# Reading swaps in a minibinder for a response regulator receiver protein

The target is a response regulator receiver protein from the Rhizobium/Agrobacterium group.

Target sequence: MEKNNQNLFSGMRVLIVEDEYFLADETRRRLQDLGATVVGPAAKVSRALDLIAREHIDAAIIDVYLGDELAFAVADELEERGISFVFATGYDPSSMPGKYKRFALCVKPIELERVAVALSLCRPD

Starting binder: MPERRRRRLRIEVNMSRRRPGSPPLPRVRMVFDFEVDATDEEFRRALPDLAIDALALIVEARRRAQ

Modelled complex:
């Protein structure tokens, strides 16, 4: 793993938006081991938006839940700036807020096989 | 003892417009929604792993667009 992946993100500046310190630090370390420059981590929406406005960012990993706030404003800003990103979140189905309704947009129920299909759709051939 | 529960995990990959001077990335939104049996700790630790794997899709799409 580590030998094949040491340069996977080389030359990329990746924003991390995550409020749990140890998880944010683990994500940062893993990305750095894969060659990325980490912007942040940012634990709050306001800090993430400030970093987006002031720093060069190639991609982002953002959690929907940031303690007592939701990160949809961060996602909206990234989309507006044309910055690709991964929205990663866990949720308990019994407590799922209606704000996740956009999770049903243009997408199929998800299995790992569909990741391979998505990669095929991105091939230039 | 740590309690295992059925949990939902959602990963959304948003490939937006490319930086100037680069070949265009496809504009794609992909959503992956899973159910897993996990403790709270296992569940929280899985998010960074899956998010980084999903970020690799953005990198791979950029490379294939070249």
């Amino acid at each position: 793993m580590e030998k094949n992946n040491q340069n996977l993100f080389s030359g990329m500046r990746v924003l991390i938006v995550e409020d749990e310190y140890f998880l944010a630090d683990e994500t940062r370390r893993r990305l750095q081991d894969l060659g990325a420059t980490v912007v942040g981590p940012a634990a709050k929406v306001s800090r993430a938006l400030d970093l987006i406005a002031r720093e060069h960012i190639d991609a982002a990993i953002i959690d929907v839940y940031l303690g007592d706030e939701l990160a949809f404003a961060v996602a909206d800003e990234l989309e507006e700036r044309g910055i690709s990103f991964v929205f990663a979140t866990g949720y308990d189905p019994s407590s799922m807020p209606g704000k996740y309704k956009r999770f049903a947009l243009c997408v199929k129920p998800i299995e790992l096989e569909r990741v391979a299909v998505a990669l095929s759709l991105c091939r230039p051939d | 003892m740590p309690e295992r529960r059925r949990r939902r995990l959602r990963i959304e990959v948003n490939m937006s417009r490319r930086r100037p001077g680069s070949p265009p990335l496809p504009r794609v939104r992909m959503v992956f929604d899973f159910e897993v049996d996990a403790t709270d700790e296992e569940f929280r630790r899985a998010l960074p792993d899956l998010a980084i794997d999903a970020l690799a899709l953005i990198v791979e799409a950029r490379r294939r667009a070249q």

All structures and outcomes here are computed, not measured in an experiment.

## 1. R10F+I11W

In the binder's first strand, R10 forms a backbone hydrogen bond with target T89, and I11 rests against target A88. Would the binder bind better or worse after R10F+I11W?

Worse, the prediction says, so the starting design remains the template, the best so far. No reliable bound structure emerges; one or both aromatic rings may crowd the strand pairing.

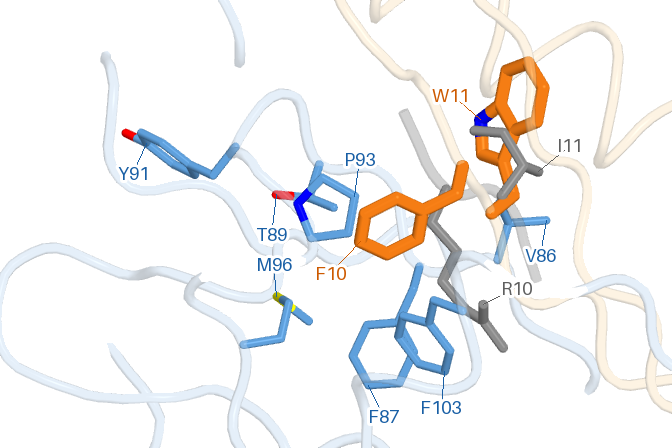
R10F+I11W, with old side chains gray, new ones orange and target residues, including F87, T89 and Y91, blue. Here and below, any dashes link polar atoms that lie close in one sampled model; the text follows the consensus of the predictions, so the two can differ.

## 2. I52Q+E60K

On the binder's helix, I52 nestles among target F9, T27, R30 and L31, while E60 has no steady partner. Would I52Q+E60K make the binder better?

Probably not; it looks far worse, with no trustworthy placement. A polar glutamine may suit this largely hydrophobic patch poorly, though the charge reversal could also matter.

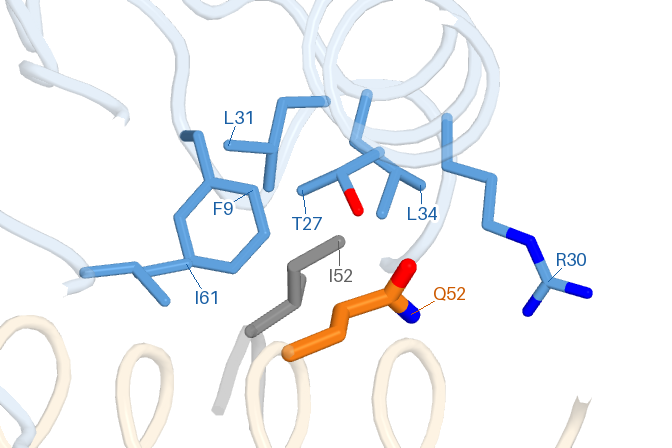
I52Q with target F9, T27, R30 and L31.

## 3. A54M+R64Q

Binder helix residue A54 touches target V86, and R64 lies near the target's like-charged R123. Does A54M+R64Q improve on the template's binding?

No, predicted binding declines, and the complex is uncertain. Methionine may be too large here, outweighing any relief from charge repulsion.

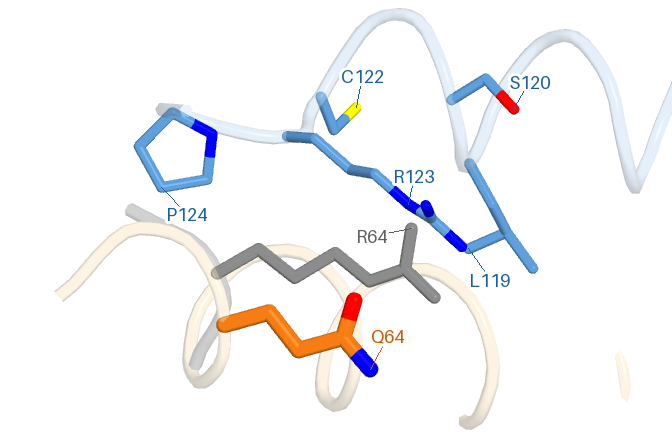
R64Q laid onto the earlier design's pose, with target L119, C122 and R123.

## 4. V13E+A61L

The binder's first-strand V13 grazes target F85 and V86; its helical A61 makes no lasting contact. Is the binder worse after V13E+A61L?

Yes, it is predicted to bind worse, and its position is unresolved. A charge beside hydrophobic residues could be costly, as could leucine's bulk.

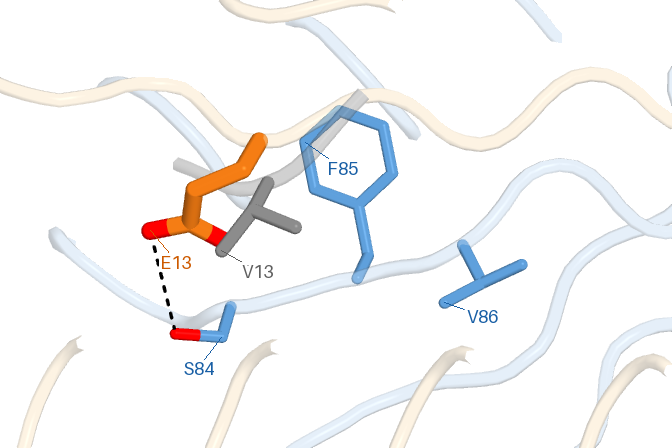
V13E with target S84, F85 and V86.

## 5. N14R+M30F

The binder's first-strand N14 lies against target F85 and pairs with its backbone; second-strand M30 brushes target A118. Would binding be better or worse after N14R+M30F?

Neither; it is expected to be similar, so the template stays. Binder R14 keeps the pairing and adds a salt bridge to target E79, while binder F30 and V28 settle against target A118 and C122, respectively. These gains leave the flat result unexplained.

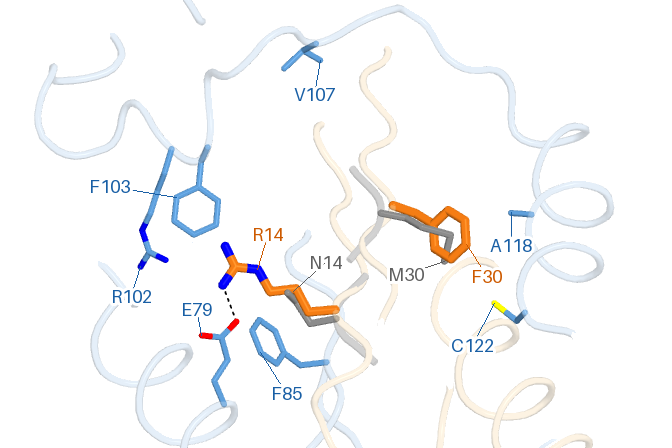
N14R+M30F with target E79, F85, A118 and C122.

## 6. E12N+R29A

The binder's first-strand E12 touches target F87 and pairs with its backbone. Its second-strand R29 forms a salt bridge with target E79 but sits near target R102. Would E12N+R29A help?

Probably not; it looks worse, and no dependable complex is predicted. Losing the salt bridge or the glutamate could be responsible.

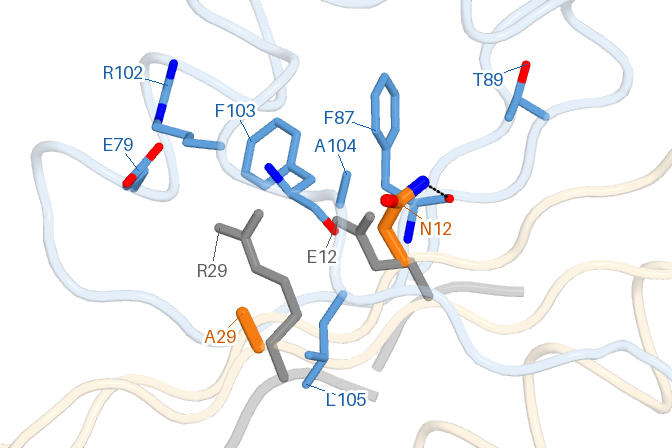
E12N+R29A with target E79, F87 and R102.

## 7. E12F+I52V

Binder E12 lies along target F87, and binder I52 occupies the patch around target F9 and L31. Does E12F+I52V improve binding?

No, modelled binding declines, without a clear bound arrangement. A ring may fit the strand poorly, but this candidate cannot separate the two swaps.

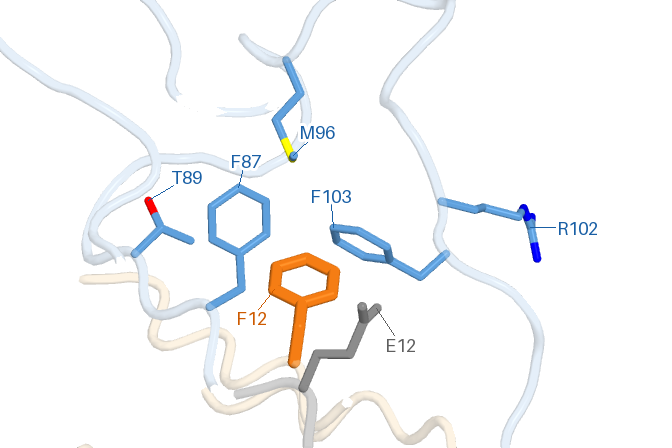
E12F with target F87, R102 and F103.

## 8. R10H+I52V

Binder R10 pairs with the backbone of target T89, and I52 touches target F9, T27, R30 and L31. Is the binder worse after R10H+I52V?

No, it is predicted to bind better and becomes the template. H10 keeps the pairing and also rests against target T89 and F103; V52 retains target F9 and L31. Binder R18, M30 and R44 gain contacts with target E80, V115 and F22, respectively. Histidine's compact ring may help. Valine appears acceptable, casting suspicion on E12F in candidate 7.

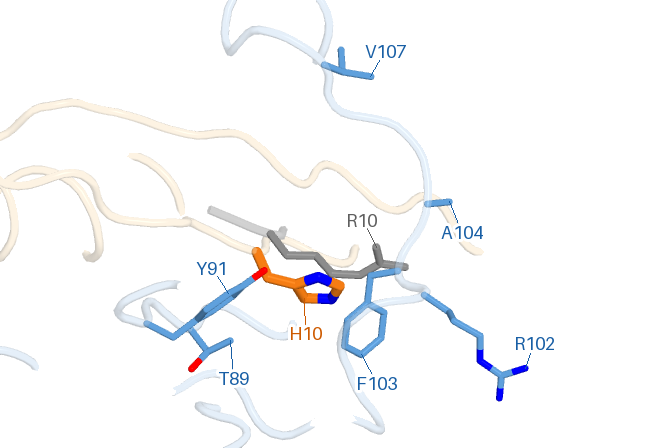
R10H with target T89, Y91 and F103.

## 9. E12V

Binder E12 still pairs with and touches target F87. Would binding be better or worse after E12V alone?

Worse, by the prediction. V12 keeps those contacts and reaches target F103, but the binder shifts. Despite gains at target P93 and R30, binder R8 loses its hold on target Y91, and binder S16 its hydrogen bond to target G82. Glutamate may help keep the strand aligned.

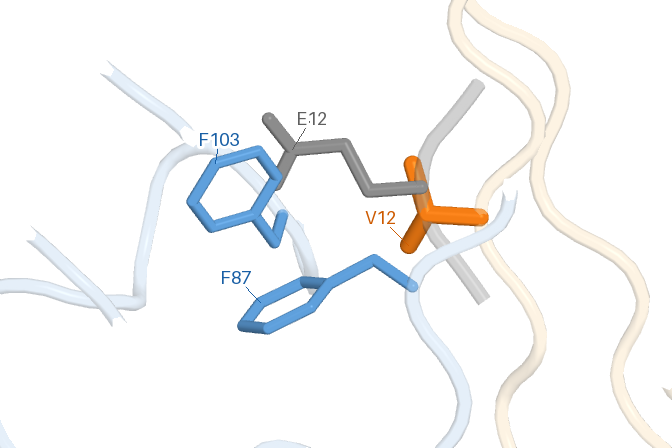
E12V with target F87 and F103.

## 10. A54L

A54 on the binder's helix faces target V86. Would A54L make the binder better?

Probably not; it looks far worse and cannot be placed with confidence. Together with the methionine in candidate 3, this suggests room for only a small side chain.

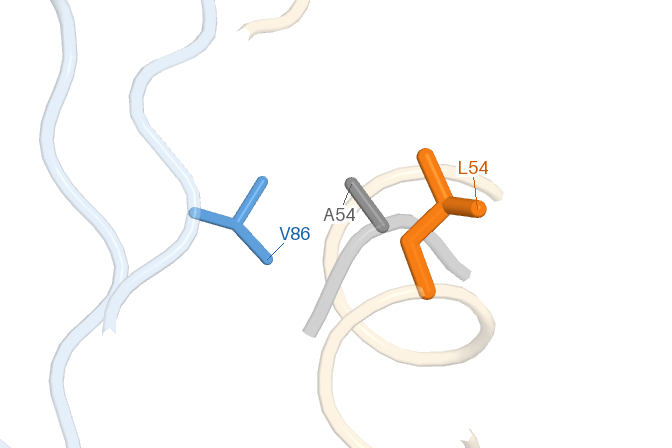
A54L with target V86.

## 11. R8V

The binder's first-strand R8 pairs with the backbone of target Y91 and leans on target Y91 and P93. Does R8V improve binding?

Yes, predicted binding improves, and V8 joins the template. The contacts are unchanged and do not explain why. Valine's preference for strands may steady the pairing.

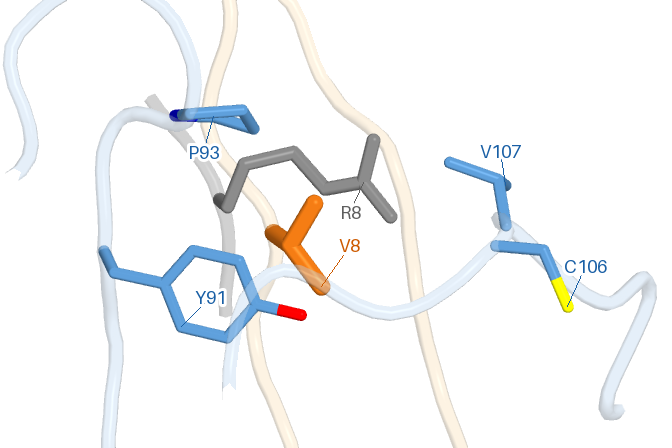
R8V with target Y91 and P93.

## 12. L9I+D49E

The binder's first-strand L9 skims target T89. Its helical D49 forms a salt bridge with target R30 but lies near the target's negative E26. Is the binder worse after L9I+D49E?

No, it is expected to bind better, and both swaps carry forward. I9 grazes target T89 and G90, and binder R7 gains target Y91. E49 touches target R30 with neither the salt bridge nor the close like charge. Reduced repulsion or a strand-favoring isoleucine could account for the gain.

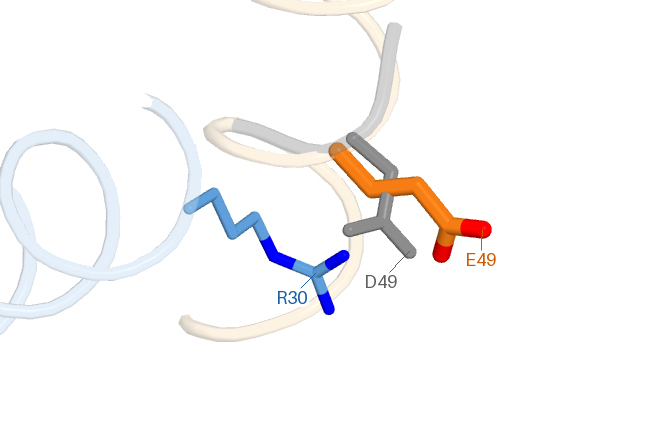
D49E with target R30.

## 13. S16L+V31W

Binder loop residue S16 touches target G82 and makes a backbone hydrogen bond to target S84; second-strand V31 brushes target F103 and C106. Would binding be better or worse after S16L+V31W?

Neither; predicted binding is similar, and the template stays. L16 keeps its bond and spreads over target E79 and G82 through F85, while W31 only skims target R102. Binder R7 and R63 lose contacts, perhaps cancelling the gain.

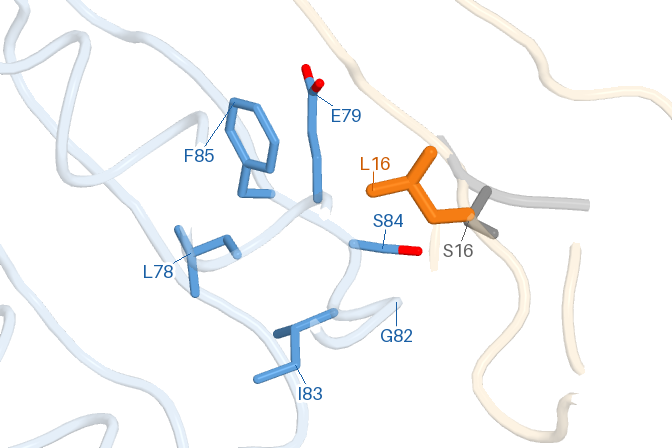
S16L with target E79, G82, I83, S84 and F85.

## 14. R45M+R63A

On the binder's helix, R45 grazes target R30, and R63 hydrogen-bonds to the backbone of target L8. Would R45M+R63A make the binder better?

Probably not; it looks unchanged, and neither swap is kept. M45 meets target E26, possibly offsetting the lost hydrogen bond and lost contacts with target Y91 and L119.

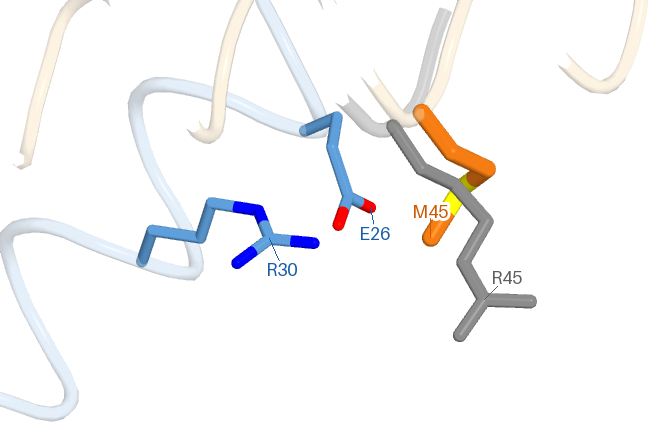
R45M with target E26 and R30.

## 15. H10R+E49D

Binder H10 pairs with and rests on target T89, while E49 touches target R30. Does restoring the starting residues with H10R+E49D improve binding?

No, computed binding declines. R10 keeps only the backbone bond, and binder R7 loses target Y91. Salt bridges form from binder D49 to target R30 and binder R5 to target D92, so close packing may matter more here than charge pairs.

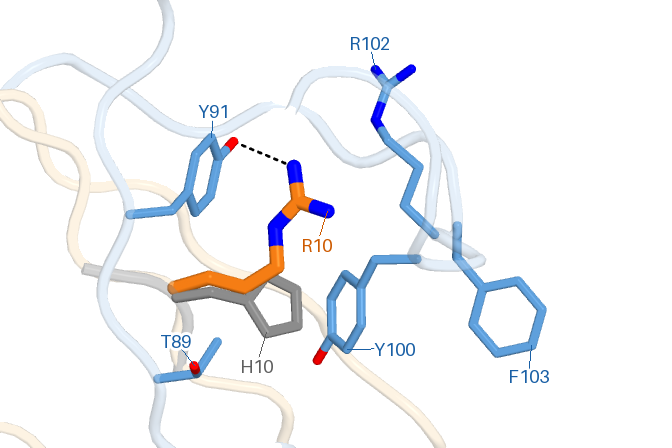
H10R with target T89, Y91 and F103.

## 16. P48A+V59A

On the binder's helix, P48 touches target L23, E26 and T27, and V59 touches target F9 and M12. Is the binder worse after P48A+V59A?

No, it is predicted to bind better, and both swaps are kept. The alanines retain all those partners except target L23. Binder R18 gains a salt bridge with target E80, while binder R7 and V52 reach target D92 and R30, respectively. Alanine favors helices more than proline or valine does, which may help seat this one.

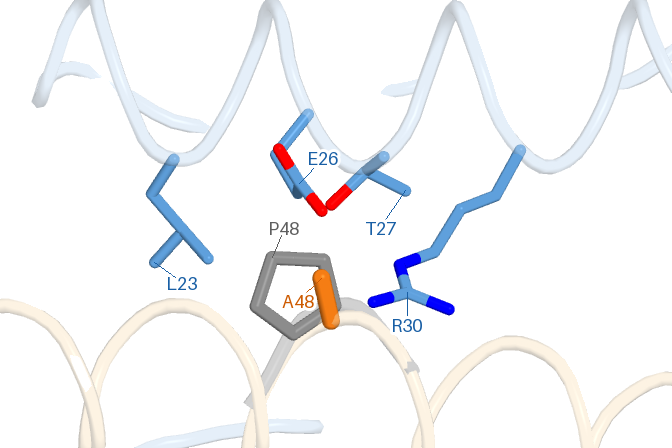
P48A with target L23, E26, T27 and R30.

## The final design

Candidate 16 is the overall best, predicted to be far better than the start. It carries R8V+L9I+R10H+P48A+D49E+I52V+V59A.

Final binder: MPERRRRVIHIEVNMSRRRPGSPPLPRVRMVFDFEVDATDEEFRRALAELAVDALALIAEARRRAQ

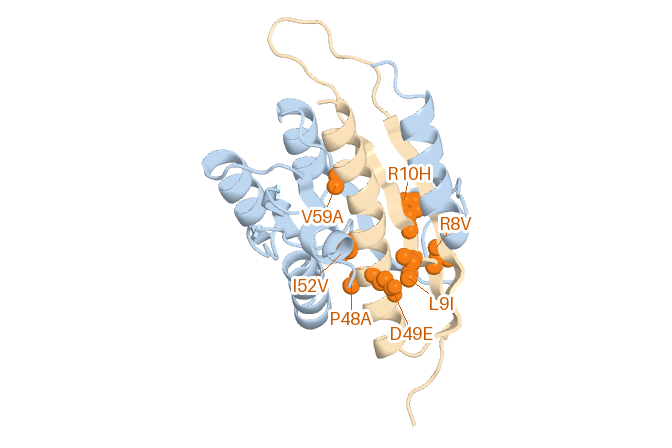
The final complex, with the target pale blue, the binder pale orange and side chains that differ from the start as orange spheres.

## What this target wants

The predictions favor a binder strand whose positions 8, 10, 12 and 14 pair with the backbones of target Y91, T89, F87 and F85. Valine at 8 is the only gain shown by a single swap; isoleucine at 9 and histidine at 10 each arrive with another change. Glutamate looks worth keeping at 12, where every candidate with a replacement fares worse.

On the binder's helix, the predictions favor compact hydrophobic side chains: alanine at 48, 54 and 59, and valine or isoleucine at 52. The unchanged L55 sits among target F9, V14, I61 and V86, and glutamate at 49 meets target R30.

The clearest thing to avoid is bulk at binder position 54. Paired swaps also warn, less firmly, against a polar residue at 52, a charge at 13 and large aromatics at 10 and 11 together. Extra contacts or salt bridges at the rim do not guarantee better predicted binding.